Substitutions in a minibinder against a TonB C-terminal domain-containing protein

The starting design was an 86-residue minibinder that sat along a strand of its target, a TonB C-terminal domain-containing protein from Abyssibacter.

Target sequence, possibly one domain of the protein: MRRAGLIAVLAAGLAGCATSSEPLAEPVAVAPEPQTVPDVFPPLPVIDTQPLVRIAPLYPRAEARDGQQGCVSTVVLVEADGRVSAVRTVDAKPPETFESSAAKALHKWKFKPAAQRGWQPQTLHYTLSGASDQAPTCRNDWSVAELIERTGLEISE

Starting design: QLKFPSKIAKNIYAEFYQQESEDIFVYKVYNVKRGKILGFIAFDFKNNSIHIHAIKEPYEEEEEEEEEYDEEEEEEFLLYFIDPEQ

Predicted structure:
Amino acid sequence: MRRAGLIAVLAAGLAGCATSSEPLAEPVAVAPEPQTVPDVFPPLPVIDTQPLVRIAPLYPRAEARDGQQGCVSTVVLVEADGRVSAVRTVDAKPPETFESSAAKALHKWKFKPAAQRGWQPQTLHYTLSGASDQAPTCRNDWSVAELIERTGLEISE
Amino acid sequence: QLKFPSKIAKNIYAEFYQQESEDIFVYKVYNVKRGKILGFIAFDFKNNSIHIHAIKEPYEEEEEEEEEYDEEEEEEFLLYFIDPEQ
């Protein structure tokens, strides 16, 4: 019994991808890339700042129709000028359900300017009138150690 | 406190409803085209939390496709809440 998973090897592919007809872009056209690798941030503190502009999240239509309730616990990265530059989930019940609604709104928030950038906790609860089930709840009192464990962020003290 | 209605999506507005406590401000959310209350949003400043409470509608509400975010028409009509300065 032979399964010949064989590899035809010749002339492997050839990388003949000539970059478009321009022989060489001698570029300093490489913009300074914002090297915000999606998963890596420098060590940053939890900060105590206050929102100035808040955008209300909308209840996701499908979940409202299906009677689904939930919650999301987040940290938002507040820049020194008050802009939100990142949102990370600390907890979500159920997972992968309300996070998009939460992040979409939180990215549009603006906070009071602060001396330094840092993480600011925000927790969202989604409930429906007439629901037969008790709504899930998410904590809003995470310690720095718990935040590091759940998010993988380097959070300083 | 904010007292005037604010548009948060096509046909969807929020307006201040009541202050539940020193730290909790509640807004009513409604659809102006259907004349219906969609729910309430409570901002809890003490606990950095938001409660989005929707009123579940009867599902025989003829699919009204204009109720969702229409990102092409309304990115400029965002609800914002500014801390009332006293």
């Amino acid at each position: 019994m032979r399964r010949a998973g064989l590899i035809a090897v010749l002339a492997a592919g050839l990388a003949g991808c000539a970059t478009s007809s321009e022989p060489l872009a001698e570029p300093v056209a490489v913009a300074p890339e914002p090297q915000t690798v999606p998963d890596v941030f420098p060590p940053l503190p939890v900060i105590d700042t206050q929102p100035l502009v808040r955008i209300a999240p909308l209840y996701p239509r499908a979940e409202a129709r299906d009677g689904q309730q939930g919650c999301v616990s987040t940290v938002v990265l507040v820049e020194a000028d008050g802009r939100v530059s990142a949102v990370r989930t600390v907890d979500a019940k159920p997972p992968e359900t309300f996070e998009s609604s939460a992040a979409k709104a939180l990215h549009k928030w603006k906070f009071k300017p602060a001396a330094q950038r840092g993480w600011q906790p925000q927790t969202l609860h989604y409930t429906l009138s007439g629901a037969s089930d008790q709504a899930p709840t998410c904590r809003n009192d995470w310690s720095v150690a718990e935040l590091i464990e759940r998010t993988g962020l380097e959070i300083s003290e | 406190q904010l007292k005037f209605p604010s548009k948060i999506a096509k046909n969807i507005y929020a307006e201040f409803y009541q202050q539940e406590s020193e730290d909790i401000f509640v807004y009513k959310v409604y659809n102006v085209k259907r004349g219906k209350i969609l729910g309430f949003i409570a901002f809890d400043f003490k606990n950095n939390s938001i409660h989005i409470h929707a009123i579940k509608e009867p599902y025989e509400e003829e699919e009204e496709e204009e109720e969702e975010y229409d990102e092409e028409e309304e990115e400029e009509f965002l609800l914002y809440f500014i801390d009332p300065e006293q």

All structures and binding effects described here are computed predictions rather than measurements. Residues are the binder's unless assigned to the target.

The fifth strand, from Asn48 to Ala54, paired through its backbone with target residues 123 to 129. Ile50 and Ile52 packed against target Trp109, Leu124, Pro57 and Tyr126, while Phe43, Phe45 and the C-terminal tail covered the target loop from Val53 to Leu58. Each variant was compared with the reference, the best design up to that point.

Phe77Gly ranked better than the starting design and became the reference. The loop phenylalanine had made no lasting target contact. With glycine the pose shifted, the backbone hydrogen-bonded to target Leu58, and neighbouring Leu78 reached target Pro57, Ala105 and Lys108. Glycine's flexibility probably let the tail settle closer.

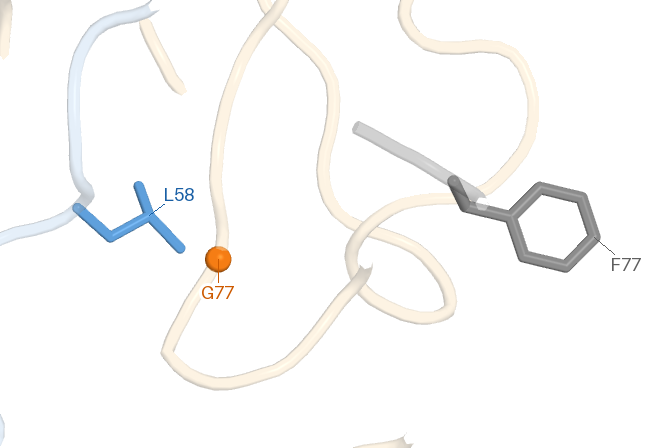
Phe77Gly beside target Leu58, with the old binder laid onto the new pose, the old side chain in gray, the new residue in orange and the target in blue. The close-ups each come from a single predicted structure, whose polar contacts are dashed; the text follows the consensus of the predictions, so the two can differ.

With His53Glu, in the pairing strand, the design ranked worse. Histidine had hydrogen-bonded to target Thr127 and lain against target Leu128 and Ser129. Glutamate reached only the serine, and the tail lost contacts too. A hydrogen bond there apparently could not replace the ring's broader fit.

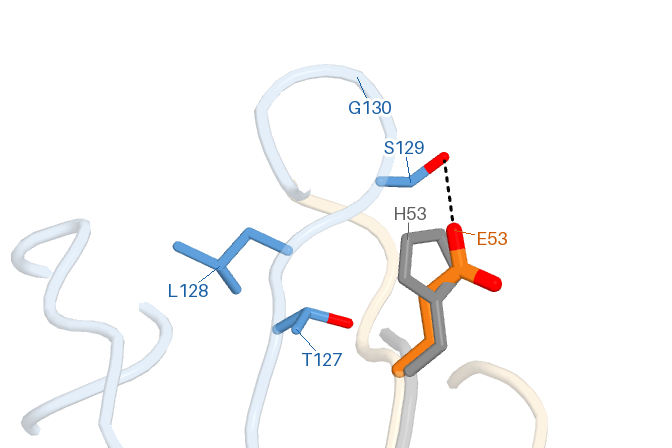
His53Glu with target Thr127, Leu128, Ser129 and Gly130.

Lys56Leu, in the first helix, left the ranking about the same and was not kept. A backbone hydrogen bond to target Ser129 gave way to nonpolar contact with target Ala64, seemingly an even trade.

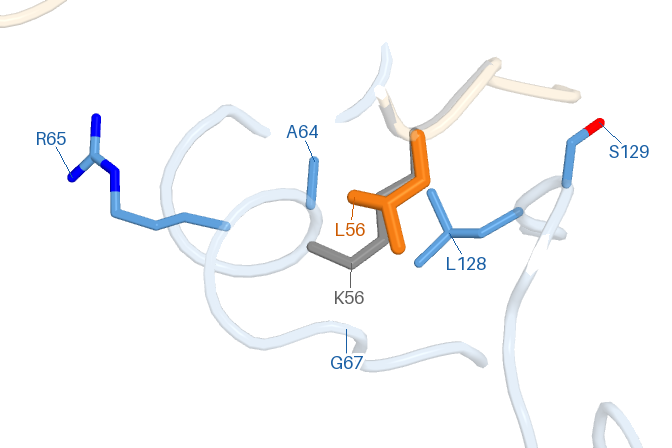
Lys56Leu with target Ala64, Arg65, Gly67, Leu128 and Ser129.

Glu72Asp also ranked level with the reference. Neither acid made a persistent target contact from this spot in the second helix, so shortening the side chain probably mattered little.

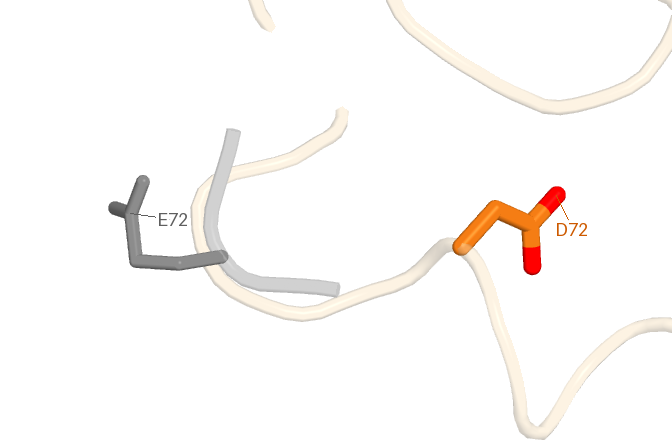
Glu72Asp, with no target residue near enough to show.

Ile50Leu made no appreciable difference to the ranking. Leucine preserved the strand's backbone bonds and its packing against target Trp109 and Leu124, and added target Ala56. This hydrophobic patch appeared to accept either isomer.

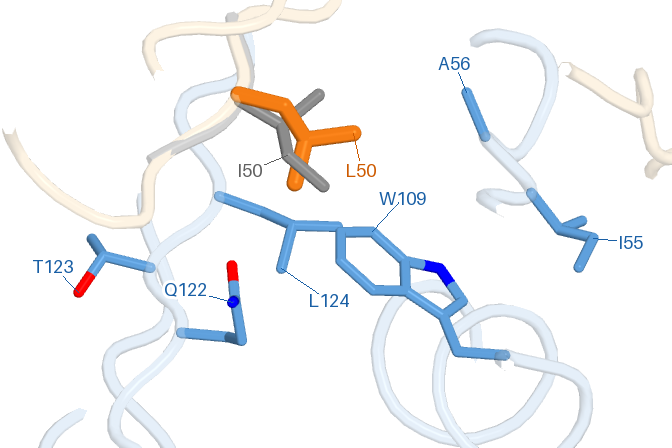
Ile50Leu with target Ile55, Ala56, Trp109, Gln122, Thr123 and Leu124.

The variant combining Asn47Gly, Ile55Gln and Glu68Leu ranked far worse. In the loop before the pairing strand, Gly47 made a backbone hydrogen bond to target Asn140, and at the strand's end Gln55 bonded to target Ser129. Both original residues had only grazed those partners. Loop position 68 had no stable contact either way. However, the pose moved, and Ile12 and Gly77 both lost target Leu58. The new bonds may have counted for less than the disturbed fit, though no single substitution can be blamed.

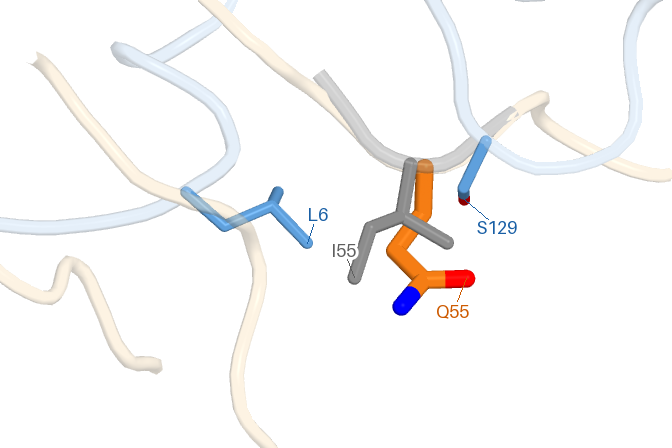
Ile55Gln with target Leu6 and Ser129.

Leu79Tyr, Phe81Val and Ile82Lys, all in the tail, together ranked about the same as the reference. Position 79 lost its backbone bond to target Ala56 and its contact with target Leu58, and position 82 left target Val53. Val81 retained the backbone bond to target Arg54 without the ring's packing. New contacts in the shifted pose, including Phe43 against target Trp109, may have compensated.

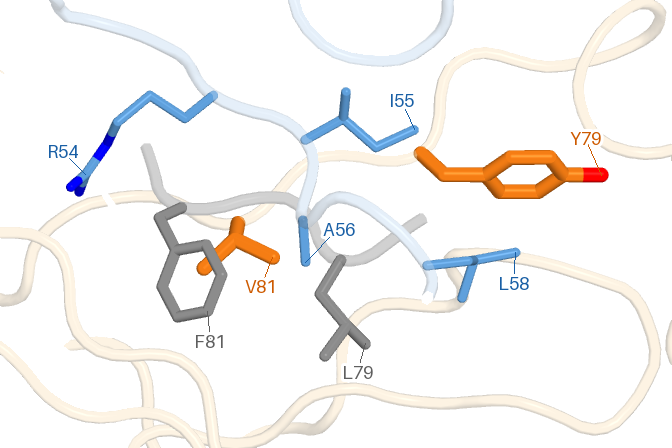
Phe81Val and Leu79Tyr with target Arg54, Ile55, Ala56 and Leu58.

Ile50Leu with Glu66Phe and Glu67Pro brought no real change in rank. Leu50 behaved as before. In the acidic loop, Phe66 rested against target Arg61, which the glutamate had only brushed, while position 67 stayed off the target. Aromatic rings can pack well on arginine, but this combination showed no net benefit.

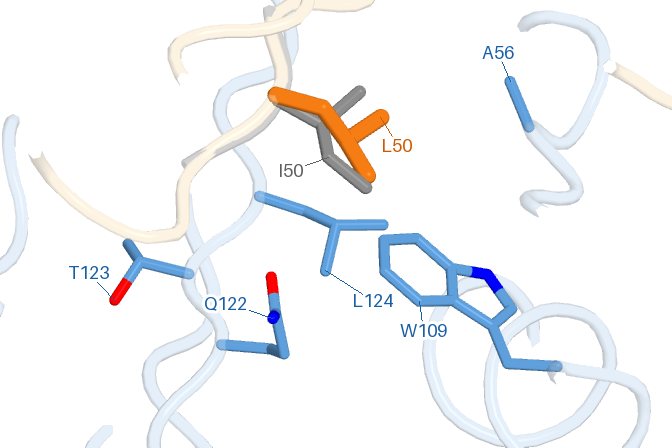
Ile50Leu with target Ala56, Trp109, Gln122, Thr123 and Leu124.

Tyr30Ile, Ser49Glu and Lys56Arg jointly ranked level, so the reference stayed. Position 30, in the third strand, was outside the interface. In the pairing strand, position 49 exchanged contact with target Thr123 for a hydrogen bond to target Asn140. Arg56 kept the bond to target Ser129 and reached target Gly67, Leu128 and the backbone of target Arg65. Lost contacts at Ile12, Gly77 and Leu78 may have offset these gains.

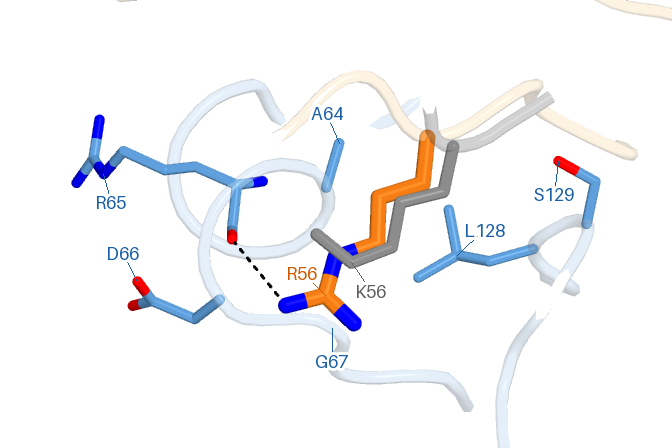
Lys56Arg with target Ala64, Arg65, Asp66, Gly67, Leu128 and Ser129.

The ranking held steady with Tyr59Trp, Glu67Arg and Gln86Ala. In the first helix, Tyr59 had packed against target Arg65, whereas tryptophan only skimmed target Arg61. Position 67 remained clear of the target, and the terminal residue gave up a faint contact with target Gln50. These peripheral contacts seemed to carry little weight.

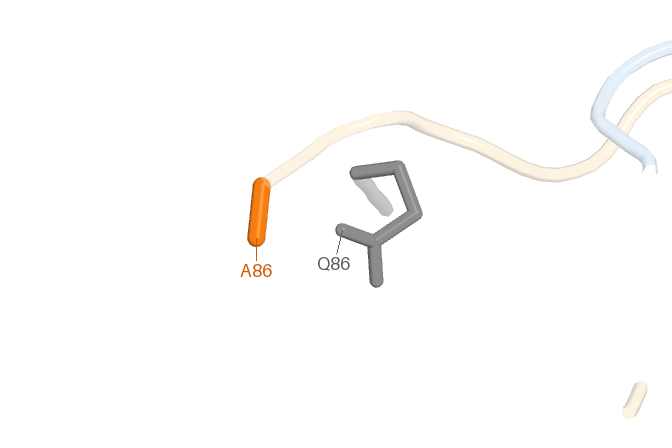
Gln86Ala, with no target residue near enough to show.

His53Lys ranked worse. Lysine kept contact with target Ser129 but lost histidine's hydrogen bonds to target Thr127 and its packing on target Leu128, and Gly77 and Leu78 again lost contacts. Since an acid and a base both fell short, the site probably favors histidine's shape and hydrogen bonding over either charge.

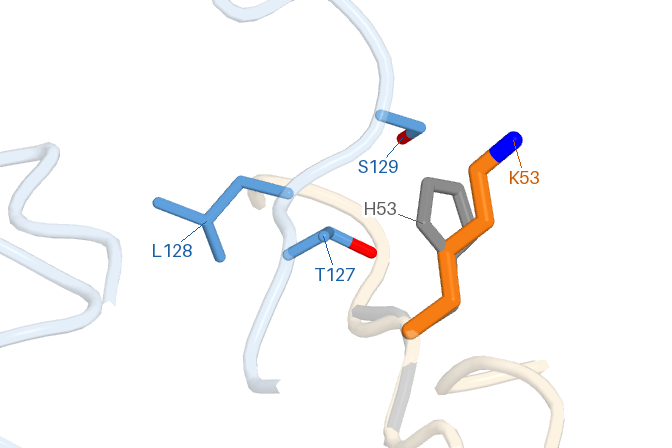
His53Lys with target Thr127, Leu128 and Ser129.

Together, Ile52Ser, Glu68Tyr and Tyr80His ranked far worse. Ser52 maintained the strand pairing and touched target Tyr126, but lost isoleucine's packing against target Pro57, Tyr59 and Leu124. The pose shifted, and His80 in the tail left target Ile55. Tyr68 gained contacts with target Leu58, Ser101 and Lys104, where glutamate had none. A small polar residue in the hydrophobic centre is the likeliest cause, although it was not tried alone.

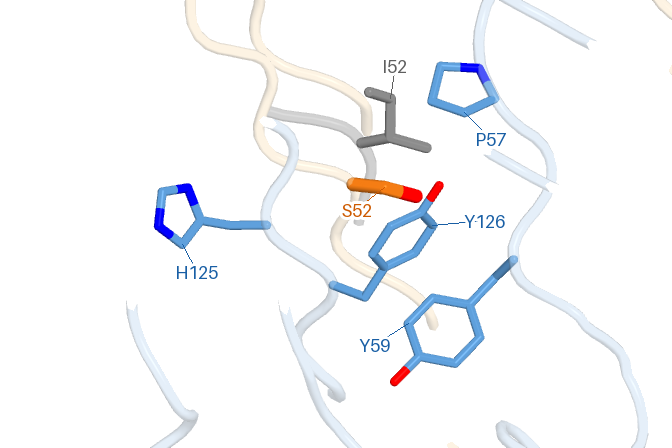
Ile52Ser with target Pro57, Tyr59, His125 and Tyr126.

A variant carrying Phe43Leu, Glu75Met and Phe81Tyr ranked far worse than the reference. Both phenylalanines, one in the fourth strand and one in the tail, had lain against target Arg54. Leu43 hardly reached it, and Tyr81 lost both the packing and the backbone bond. Met75, in the second helix, dropped a marginal contact with target Lys104. In the altered pose, Ile50 and Ile52 also lost some packing. Uncovering the arginine from two sides may have loosened the whole interface.

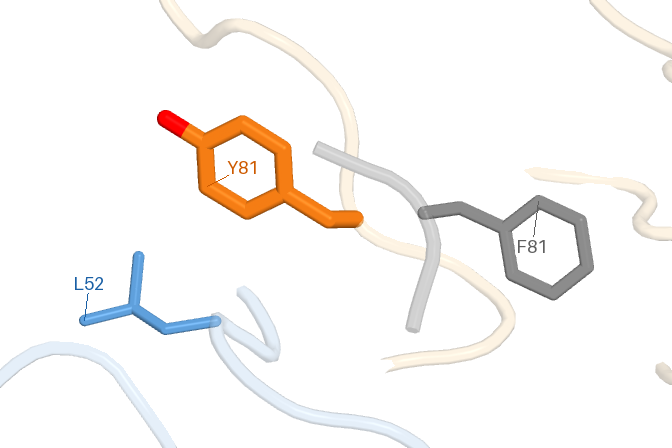
Phe81Tyr with target Leu52.

Ser49Glu, Lys56Arg and Glu60Leu ranked better as a set and became the new reference. Glu49 again bonded to target Asn140. Arg56 traded the bond to target Ser129 for bonds to the backbone of target Ala64 and Arg65, a good fit for a guanidinium group at the end of a target helix. Leu60, in the first helix, packed on target Arg65, which glutamate had not engaged. The earlier level result with Glu49 and Arg56 points to Leu60, but that variant also carried Tyr30Ile, so the credit is uncertain. The Gly77 backbone bond disappeared, suggesting it was dispensable.

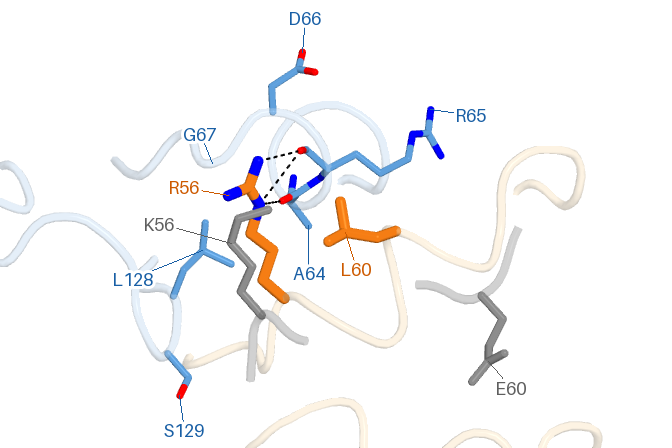
Lys56Arg and Glu60Leu with target Ala64, Arg65, Asp66, Gly67, Leu128 and Ser129.

Against this reference, Arg56Tyr, Leu60Tyr and Phe81Lys ranked far worse. Tyr56 made none of arginine's contacts, Tyr60 left target Arg65, and Lys81 lost hold of target Arg54, Ile55 and Ala56 as the pose changed. The rings may have fitted poorly against the target helix, and lysine may have been repelled by target Arg54, but the effects cannot be separated.

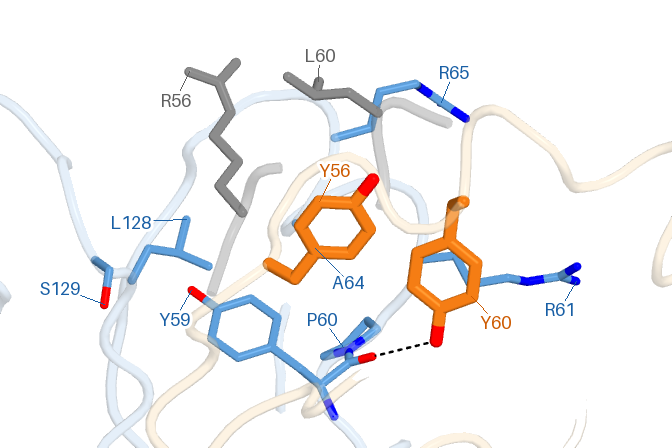
Arg56Tyr and Leu60Tyr with target Tyr59, Pro60, Arg61, Ala64, Arg65, Leu128 and Ser129.

Glu76Gly, in the second helix, ranked about the same and was not adopted. Neither residue engaged the target. Tyr80 lost some packing and Phe81 its backbone bond to target Arg54, and the contacts do not explain why this cost so little.

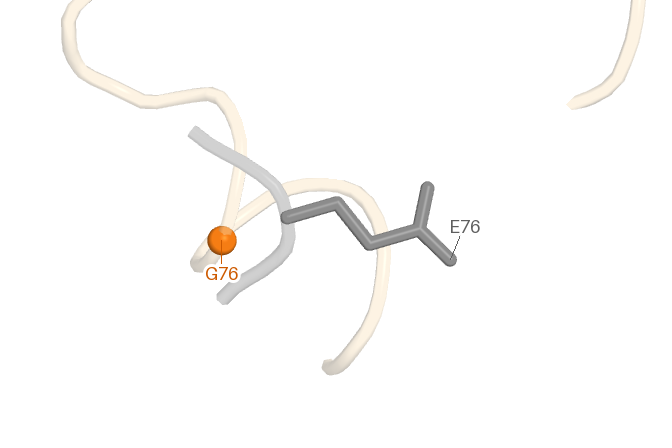
Glu76Gly, with no target residue near enough to show.

Phe45Leu likewise left the ranking essentially unchanged. The smaller loop residue only grazed target Pro51 and Arg54, where the ring had packed. New hydrogen bonds from Asn47 and Asn48 to target Asn140 and Gln122 may have made up the difference.

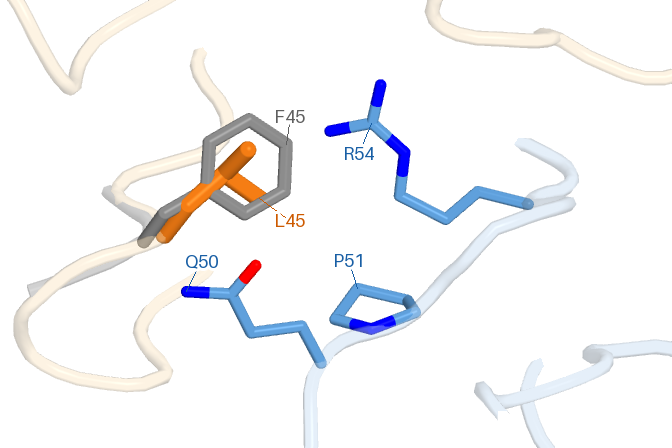
Phe45Leu with target Gln50, Pro51 and Arg54.

The best design overall carried Ser49Glu, Lys56Arg, Glu60Leu and Phe77Gly. It ranked far better than the starting design, and its interface was predicted with confidence.

Final design: QLKFPSKIAKNIYAEFYQQESEDIFVYKVYNVKRGKILGFIAFDFKNNEIHIHAIREPYLEEEEEEEEYDEEEEEEGLLYFIDPEQ

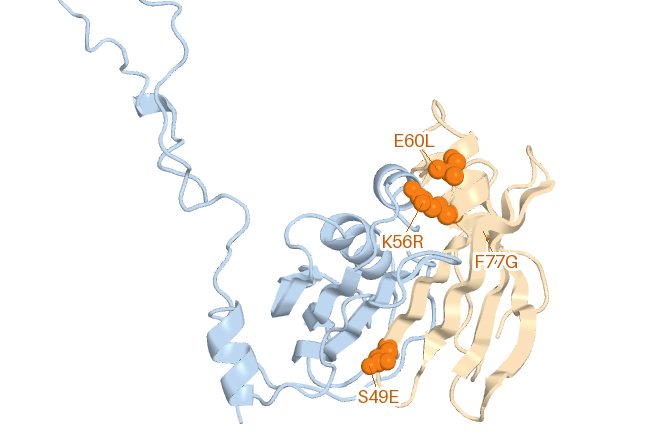
The final complex, with the target pale blue, the binder pale orange and side chains that differ from the start as orange spheres.

For this target, the predictions favor a binder strand paired with target residues 123 to 129, carrying isoleucine or leucine at 50, a sizeable hydrophobic residue such as isoleucine at 52, and histidine at 53. They favor glycine at 77 and, as a group, glutamate at 49 facing target Asn140 with arginine at 56 and leucine at 60 against target Ala64 and Arg65. Phenylalanines at 43 and 81 covered target Arg54, though valine at 81 was tolerated in one combination. The final model also placed Tyr69 across target Ile55, Leu58 and Ala105, and paired Glu62 and Glu67 with target Arg61 and Glu74 with target Lys108, but no variant isolated their value.

The predictions argue against glutamate or lysine at 53 and, less directly, against serine at 52, tyrosines at 56 and 60, or losing both rings beside target Arg54. Extra hydrogen bonds at the edges did not rescue variants that lost central packing or shifted unfavorably.